# Editing a minibinder against a short-chain alcohol dehydrogenase

The surface this binder covers lies on a short-chain alcohol dehydrogenase from Gammaproteobacteria. It consists of an exposed helix, where a methionine and an alanine sit among glutamates and glutamines, and a neighboring patch of strands and loops. The 92-residue minibinder starts with its sheet against the helix and its N-terminus on the patch.

Target sequence: MISKTPVSLITGASRGIGRAAALHLAKAGHELILIARDLTALEQVQMECQALGALVCIHAVDLTDRDAVTALFRQIHTALQDKALSHLVHCAGQMQDSLLAMTRLTDMDKLLALNVGATVQLCQLASKLMLRHKAGHLLLLSSKVAEAGSAGQAVYAATKGAVSALVKSLAKELGPSGIRVNAVAPGFIETDLTAHYNEDKKQQLIQNISLRRLGQAEEVAAAIRFLCSTDARYITGHILAVDGGFSL

Starting binder sequence: MVKVTKDKTLEKDEKEAIKVFSKYLDKEWTKEEQDKILEEMKKFAEKKGYKVLRALKPNKNLVGVVIKDKKGRKVTFHIQKGGGIRFSVISA

The predicted pose of the binder on its target:
Amino acid sequence: MISKTPVSLITGASRGIGRAAALHLAKAGHELILIARDLTALEQVQMECQALGALVCIHAVDLTDRDAVTALFRQIHTALQDKALSHLVHCAGQMQDSLLAMTRLTDMDKLLALNVGATVQLCQLASKLMLRHKAGHLLLLSSKVAEAGSAGQAVYAATKGAVSALVKSLAKELGPSGIRVNAVAPGFIETDLTAHYNEDKKQQLIQNISLRRLGQAEEVAAAIRFLCSTDARYITGHILAVDGGFSL
Amino acid sequence: MVKVTKDKTLEKDEKEAIKVFSKYLDKEWTKEEQDKILEEMKKFAEKKGYKVLRALKPNKNLVGVVIKDKKGRKVTFHIQKGGGIRFSVISA
């Protein structure tokens, strides 16, 4: 079957892994729908993807606002007409460092709402668009800490464990409808979030990484691009670690 | 996906932009030259009746402006060194 131009919806698209995924999928010939909160940052990524030849639209949306997300997907449905949504690439999320004794439950509620609640709603709405075509792909971001744990990240690790569980359950549920469900689980990636670690802490992390370096957002995005390619058509229910061999 | 549709006015303005700005495709761009190119792009767009919303320098090889046409459509107008000059409609 000759594939049509894939349409990929990318959340968290204004920076980090999401931006890198947008650039990789633009190079791969995808049409793009980019979602993040920062409109100006989205406009820059849009322009970069357009310069690569992609058709790109953007939406500045708070993913914890369920009514706004519902309205967004009605707008996307109308804009797609008879086209299929090929991939949801859900890169939006937030990390949280807090010892258990110091964890504020209001901060926990916010993290759960974004990392778990918004993920469920996005999967629900995106799969509805995919079911009418009996084809699609949900690609989520888990984390290495979901399996390994990390002191001072208990609530964050729990939310990423929930994402991993969603992948396994939804792959079984949606596979008969031609919808694949996977995740990438990044290890330690050089981002603005890790820029505040002092050099001693970075060296400690690196000693536990087999490749003896932090990863780059572009390296995670390359794995995302592979999972979104036709070469990955028999891969579902999988959580792909992109972690340089990180272990403790 | 929002369809990117250019009418005859946008196509005419894009062709004229290509004529005016192609001289920058083969030049080295310093930061100062990117700023000069952006100012010329803003003036070009304003002369054609567009409203300039933002000027962007996403990387050393790419400059562009987000503009609004008379119909209220958002358009990106960019120059990619080594890649060309384009108007791209961002339809509602």
């Amino acid at each position: 079957m000759i594939s049509k131009t894939p349409v990929s919806l990318i959340t968290g698209a204004s920076r980090g892994i999401g931006r890198a995924a947008a650039l990789h999928l633009a190079k791969a010939g995808h049409e793009l729908i980019l979602i993040a909160r920062d409109l100006t940052a989205l406009e820059q990524v849009q322009m970069e993807c357009q310069a690569l030849g992609a058709l790109v639209c953007i939406h500045a949306v708070d993913l914890t606002d369920r009514d706004a997300v519902t309205a967004l997907f009605r707008q996307i449905h109308t804009a797609l007409q008879d086209k299929a949504l090929s991939h949801l690439v859900h890169c939006a999320g937030q990390m949280q460092d807090s010892l258990l004794a110091m964890t504020r439950l209001t901060d926990m509620d916010k993290l759960l709402a974004l990392n778990v609640g918004a993920t469920v709603q996005l999967c629900q709405l995106a799969s509805k668009l995919m079911l009418r075509h009996k084809a699609g792909h949900l690609l989520l971001l888990s984390s290495k800490v979901a399996e390994a744990g990390s002191a001072g990240q208990a609530v964050y690790a729990a939310t990423k464990g929930a994402v991993s569980a969603l992948v396994k359950s939804l792959a079984k549920e949606l596979g008969p409808s031609g919808i694949r469900v996977n995740a990438v689980a990044p290890g330690f990636i050089e981002t603005d979030l890790t820029a505040h670690y002092n050099e001693d802490k970075k060296q400690q992390l690196i000693q536990n990484i087999s490749l003896r370096r932090l990863g780059q957002a572009e390296e995670v995005a390359a794995a995302i691009r592979f999972l979104c390619s036709t070469d990955a058509r028999y891969i579902t229910g999988h959580i792909l670690a992109v972690d340089g061999g990180f272990s403790l | 996906m929002v369809k990117v549709t250019k009418d005859k006015t946008l196509e005419k303005d894009e062709k004229e932009a290509i004529k005016v700005f192609s001289k920058y495709l083969d030049k080295e761009w310093t930061k100062e030259e990117q700023d000069k190119i952006l100012e010329e792009m803003k003036k070009f767009a304003e002369k054609k009746g567009y409203k300039v919303l933002r000027a962007l320098k996403p990387n050393k090889n790419l400059v562009g402006v987000v503009i609004k046409d008379k119909k209220g459509r958002k358009v990106t107008f960019h120059i990619q060194k080594g890649g060309g000059i384009r108007f791209s409609v961002i339809s509602a």

All structures and outcomes here come from computer models, not measurements. Every edit is in the binder, and each mutant is compared with the baseline, the best design up to that point.

## 1. N59H/A92G

Binder loop residues N59 and A92 graze target E48 and Q75, respectively. If we introduce N59H/A92G, should we expect the binder to improve?

Result: No, expect a decline. The mutant has no reliable modelled placement, and such faint original contacts do little to explain why.

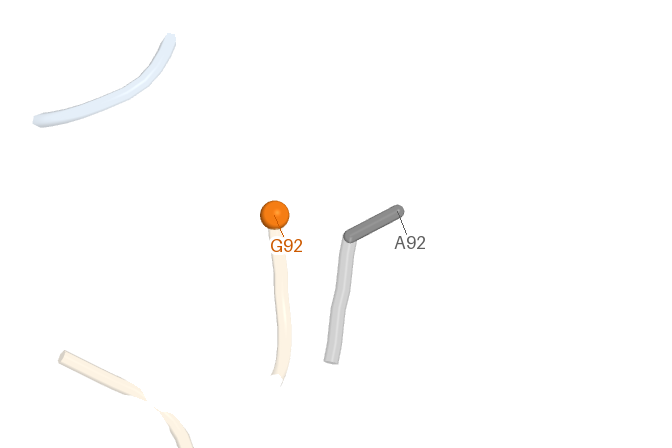
A92G has no target residue near enough to draw; close-ups show old side chains in gray, new ones in orange and target residues in blue. These views use one predicted model apiece and draw its polar contacts as dashes; a bond that most other predictions lack is treated as absent in the text.

## 2. K74L/T76N

On the binder's third strand, K74 brushes target E43, while T76 rests on target M47 and hydrogen-bonds to Q50. Does K74L/T76N weaken or strengthen the predicted grip?

Result: It weakens it, leaving the docking uncertain. Removing a positive charge near a glutamate may hurt, though the edits are not tested separately.

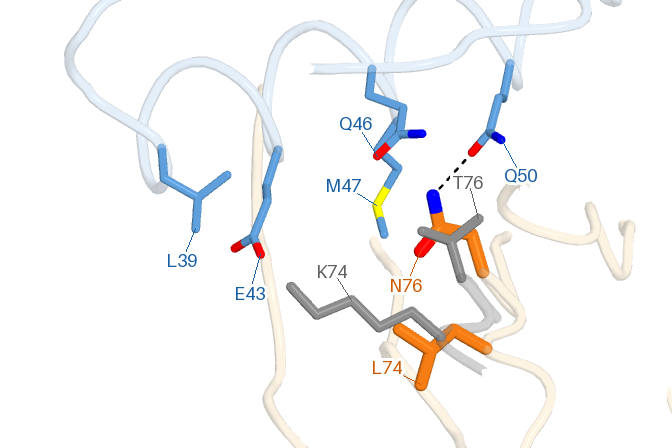
K74L/T76N beside target L39, E43, Q46, M47 and Q50.

## 3. T76N/S88V

Binder T76 meets target M47 and Q50, and S88, on the fourth strand, only skims Q50. Is T76N/S88V predicted to outperform the baseline?

Result: Yes, by a wide margin, and it becomes the baseline. N76 keeps both the M47 contact and the Q50 hydrogen bond, while V88 now presses against Q50. Valine suits strands and offers more nonpolar surface than serine, which may help. The previous mutant shows that T76N does not guarantee a gain.

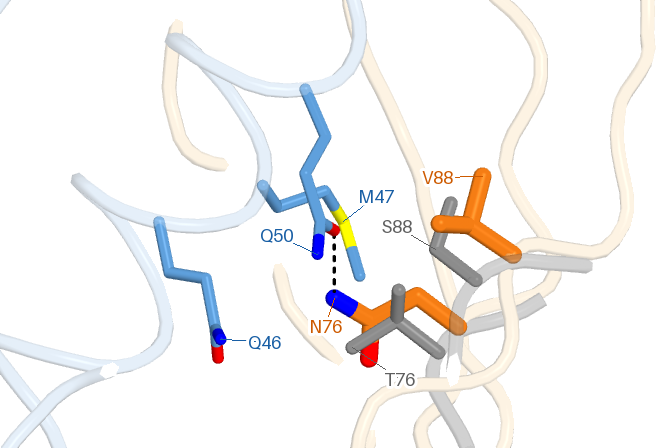
T76N/S88V beside target Q46, M47 and Q50.

## 4. L10K/R54K

Binder L10, in the first helix, has no lasting target contact; R54, on the first strand, forms a salt bridge with target E43. Is binding predicted to be better with L10K/R54K?

Result: No, much worse. K54 keeps the salt bridge and K10 stays off the target, so the contacts do not explain the drop. Losing leucine might unsettle the binder's fold.

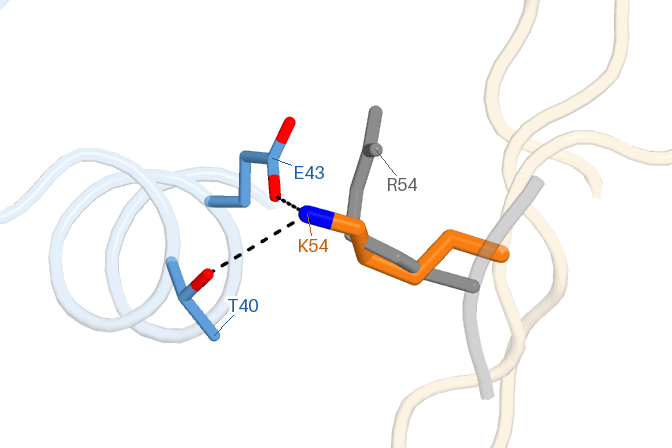
R54K beside target T40 and E43.

## 5. L56I/L62Q

Binder L56, on the first strand, lies against target E43, Q44 and M47; L62, on the second, covers M47, E48 and A51. What does L56I/L62Q do to the modelled interaction?

Result: It loosens it greatly, and no dependable pose emerges. Isoleucine changes the shape and glutamine adds polarity, so either could spoil the nonpolar fit around the methionine.

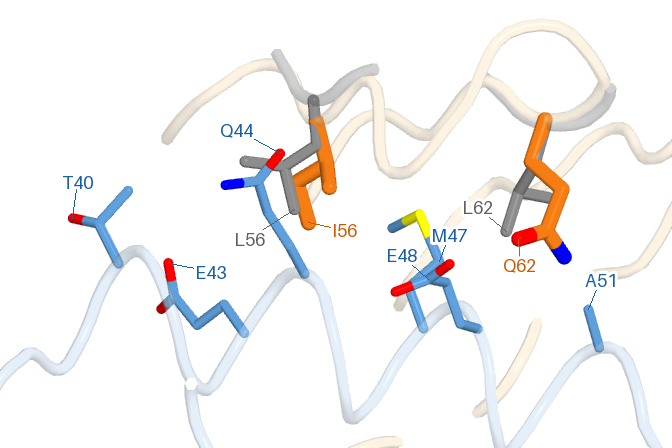
L56I/L62Q laid onto the baseline pose, near target T40, E43, Q44, M47, E48 and A51.

## 6. L56R/R86S

Binder L56 contacts target E43, Q44 and M47, and R86, on the fourth strand, hydrogen-bonds to the backbone of target Q50. How does L56R/R86S look for predicted binding?

Result: Very poor, with no convincing placement. Arginine may fit the leucine's site badly despite the nearby glutamate, and serine is probably too short to reach the Q50 backbone.

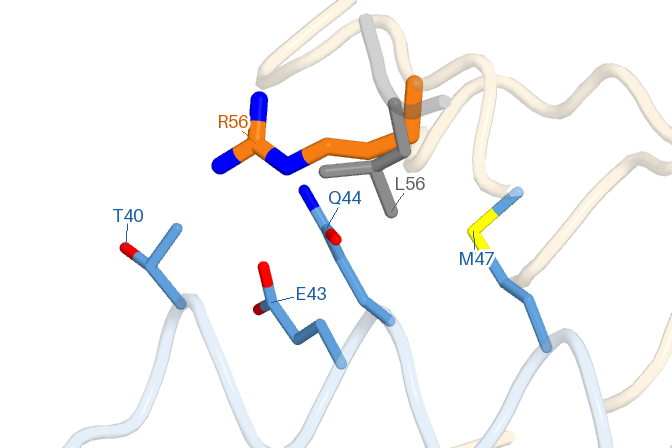
L56R beside target T40, E43, Q44 and M47.

## 7. M1Y/G64V

Binder M1 nestles among target E31, L32, I33, L55, V56 and C57; G64, on the second strand, grazes target M47. Should we expect M1Y/G64V to improve the binder?

Result: No, expect a steep decline. The pose becomes unreliable. A rigid ring may not fit where flexible methionine does, and valine could crowd the space glycine leaves over M47.

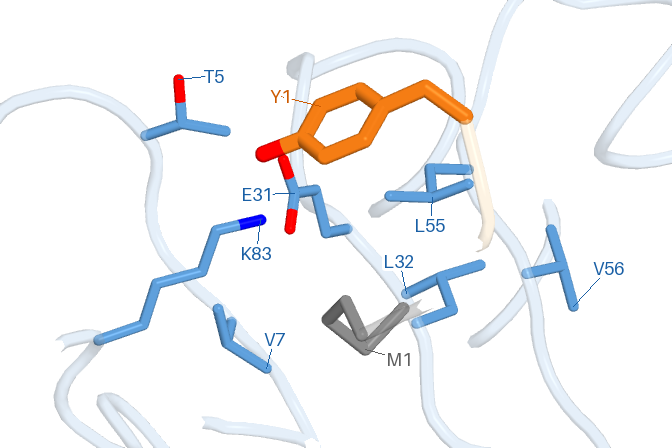
M1Y laid onto the baseline pose, near target T5, V7, E31, L32, L55, V56 and K83.

## 8. P58T/V65I

Binder loop residue P58 sits against target Q44, M47 and E48, while V65, on the second strand, hardly meets M47. Does P58T/V65I weaken or strengthen the computed grip?

Result: It weakens it sharply, leaving no trustworthy docking. Proline may both shape this loop and supply a compact contact surface, though V65I could share the blame.

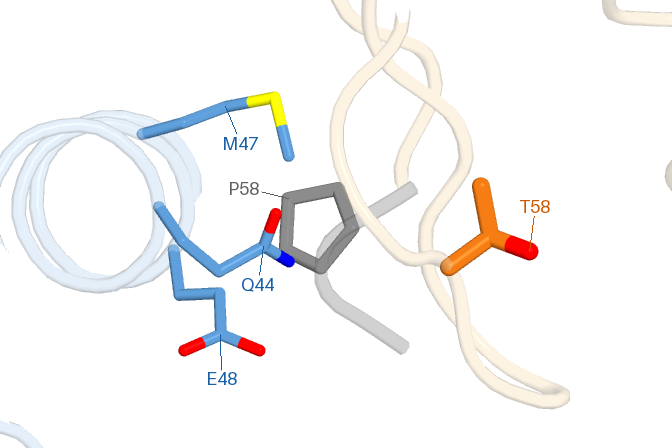
P58T beside target Q44, M47 and E48.

## 9. F21L/Q80D

Binder F21, in the first helix, makes no steady target contact, and Q80, on the third strand, touches target A51. Is F21L/Q80D predicted to outperform the baseline?

Result: Yes, and both edits carry forward. D80 still touches A51 and L21 remains off the interface, so these contacts leave the gain unexplained.

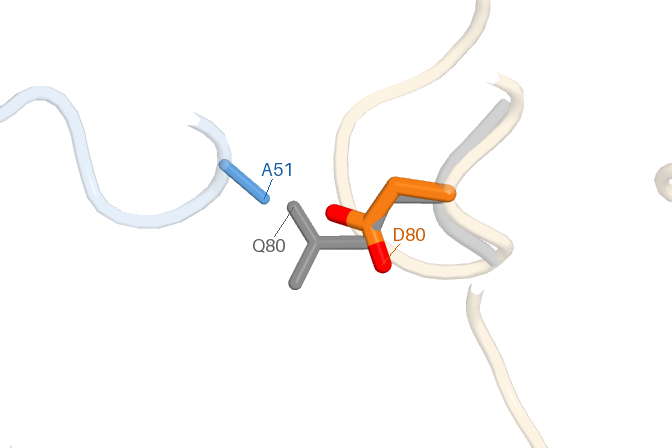
Q80D beside target A51.

## 10. K3I/V65E

Binder K3, in the N-terminal loop, brushes target L55, and V65 brushes target M47. Is binding predicted to be better with K3I/V65E?

Result: No, far worse, and the placement is doubtful. Neither original contact is substantial, but a charge replacing valine could destabilize the binder's sheet.

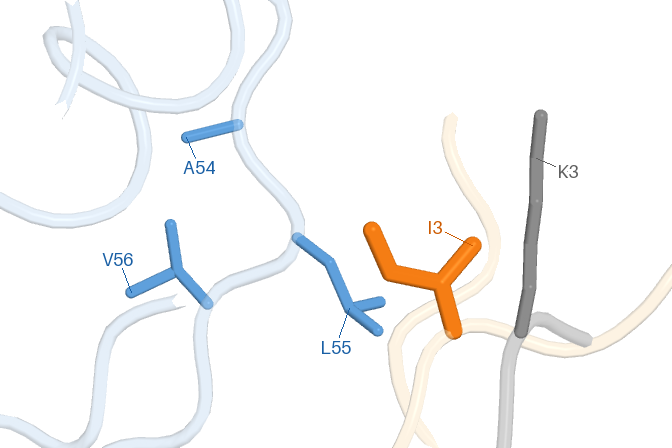
K3I laid onto the baseline pose, near target A54, L55 and V56.

## 11. K57Y/N76E

Binder loop residue K57 skims target Q44, while N76 rests on target M47 and hydrogen-bonds to Q50. What does K57Y/N76E do to the predicted interaction?

Result: It loosens it severely, with no credible pose. Both edits make the binder more negative opposite a helix bearing E43 and E48, so repulsion may contribute.

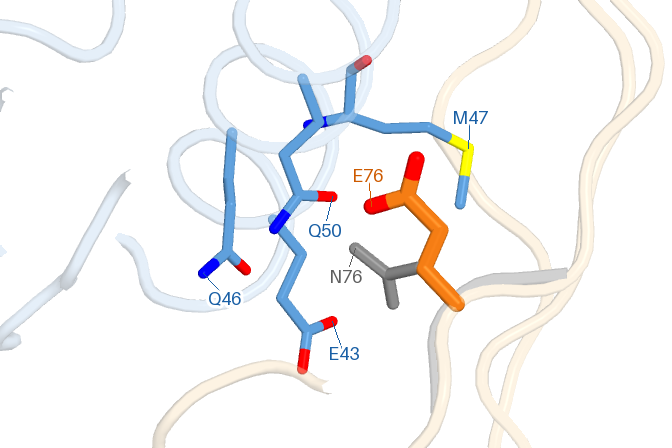
N76E laid onto the baseline pose, near target E43, Q46, M47 and Q50.

## 12. N59Y/H78W

In this baseline, binder N59 hydrogen-bonds to target E48, and H78, on the third strand, lies on target M47 and A51. How does N59Y/H78W look for modelled binding?

Result: Very poor; the mutant finds no secure position. Tryptophan may be too large here, and tyrosine may not reproduce asparagine's hydrogen bond.

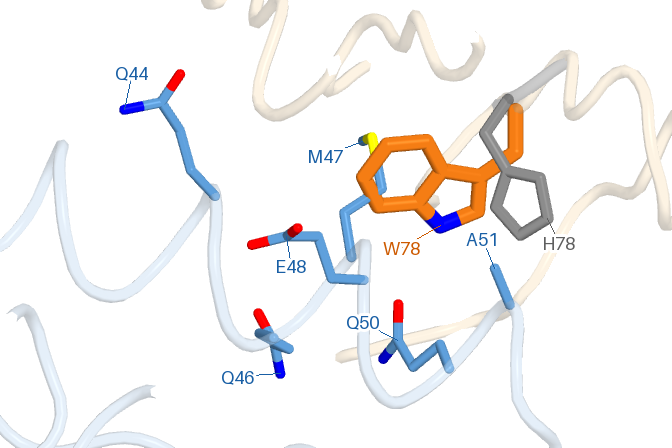
H78W laid onto the baseline pose, near target Q44, Q46, M47, E48, Q50 and A51.

## 13. P58L/V88T

Binder P58 contacts target Q44, M47 and E48, and V88 leans on target Q50. Should we expect an improvement from P58L/V88T?

Result: No, expect a large decline, with the docking unresolved. Leucine may leave the loop too flexible, while threonine puts a hydroxyl in place of a possibly useful methyl group.

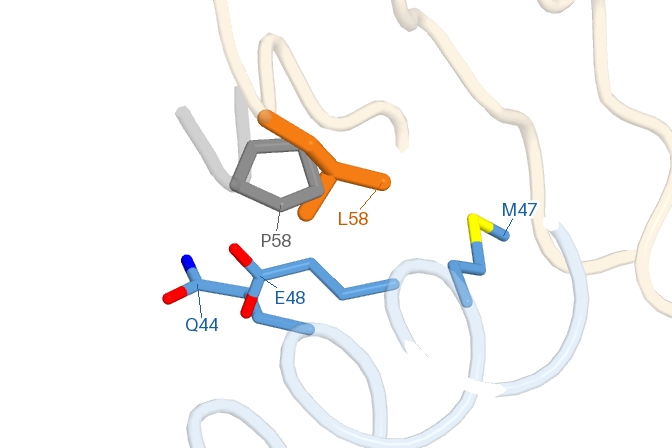
P58L beside target Q44, M47 and E48.

## 14. R54H/V63M

Binder R54 makes its salt bridge with target E43, and V63, on the second strand, grazes target M47. Does R54H/V63M weaken or strengthen the predicted grip?

Result: It weakens it. H54 offers E43 only a hydrogen bond, and M63 still just grazes M47. Binder V2 gains contact with target Q81, while M1 loses target E31. The missing salt bridge may matter, though mutant 4 declines even with one.

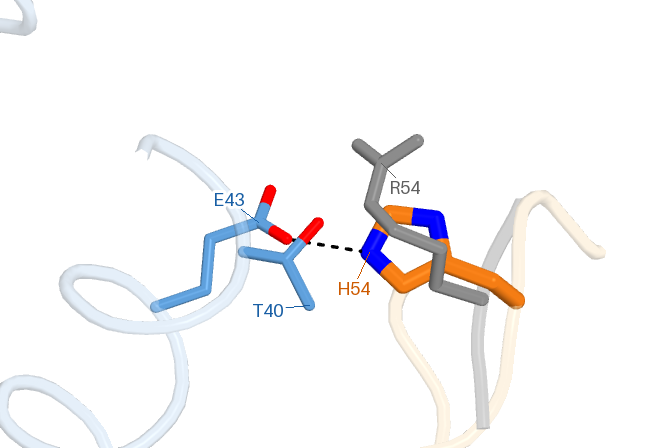
R54H beside target T40 and E43.

## 15. N76Y/V88Q

Binder N76 and V88 both meet target Q50, and N76 also touches M47. Is N76Y/V88Q predicted to outperform the baseline?

Result: No, it falls far short. Y76 spreads over target E43, Q46 and M47, hydrogen-bonding to Q46 instead of Q50, which Q88 scarcely reaches. Binder K74 gains a salt bridge with E43, but M1 loses target E31 and L32, and D80 loses A51. The larger side chains may shift the whole binder.

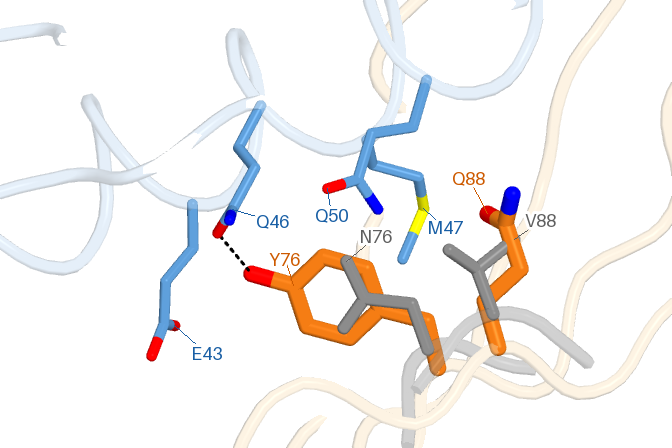
N76Y/V88Q beside target E43, Q46, M47 and Q50.

## 16. P58Y/D80N

Binder P58 sits on target Q44, M47 and E48, and D80 on target A51. Is binding predicted to be better with P58Y/D80N?

Result: No, much worse, without a dependable placement. Threonine, leucine and tyrosine at 58 all accompany large losses, suggesting that proline matters, although each comes with another edit.

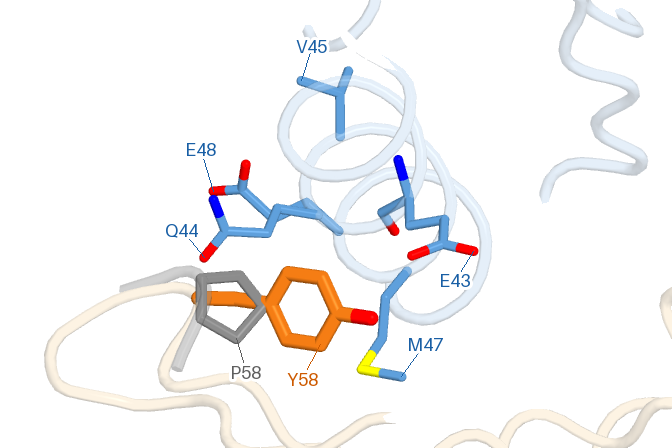
P58Y laid onto the baseline pose, near target E43, Q44, V45, M47 and E48.

## 17. H78F/I90T

Binder H78 lies on target M47 and A51, while I90, on the fourth strand, brushes target Q46 and Q50. What does H78F/I90T do to the computed interaction?

Result: It tightens it, and both edits are kept. F78 covers M47, Q50 and A51, while T90 remains marginal. Binder R54 adds contact with target T40, K74 forms a salt bridge with E43, and N76 hydrogen-bonds to Q46, though L56 loses M47. A nonpolar ring smaller than tryptophan's plausibly suits this spot, but I90T may also contribute.

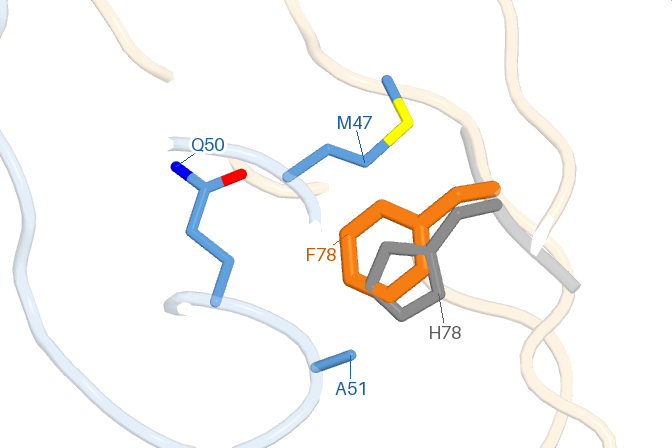
H78F beside target M47, Q50 and A51.

## What does this target want from a binder?

The best design is mutant 17, which carries F21L/T76N/H78F/Q80D/S88V/I90T. It has a confidently modelled interface and is predicted to bind far better than the start.

Final binder sequence: MVKVTKDKTLEKDEKEAIKVLSKYLDKEWTKEEQDKILEEMKKFAEKKGYKVLRALKPNKNLVGVVIKDKKGRKVNFFIDKGGGIRFVVTSA

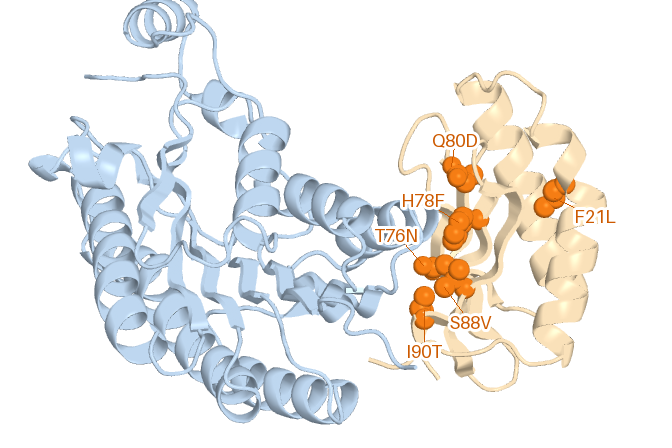
The final complex, with the target pale blue, the binder pale orange and side chains that differ from the start as orange spheres.

The predictions favor a close, largely nonpolar cover over target M47 and A51, with proline at binder position 58, leucine at 62 and phenylalanine at 78. Beside it, binder L56 rests on target E43 and Q44. On the neighboring patch, flexible M1 fits against the target's strands and hydrogen-bonds to A79 and K83.

Around that cover, the predictions favor matched polar partners: binder R54 and K74 for target E43, N59 for E48, and N76 for Q46 and Q50. Binder V88 leans on Q50, and R86 reaches its backbone.

They disfavor mutants that replace P58 or L56, put tyrosine or tryptophan at 1, 59, 76 or 78, add glutamate at 65 or 76, or make 62 or 88 polar. Because every mutant pairs two edits, these preferences for individual positions remain inferences.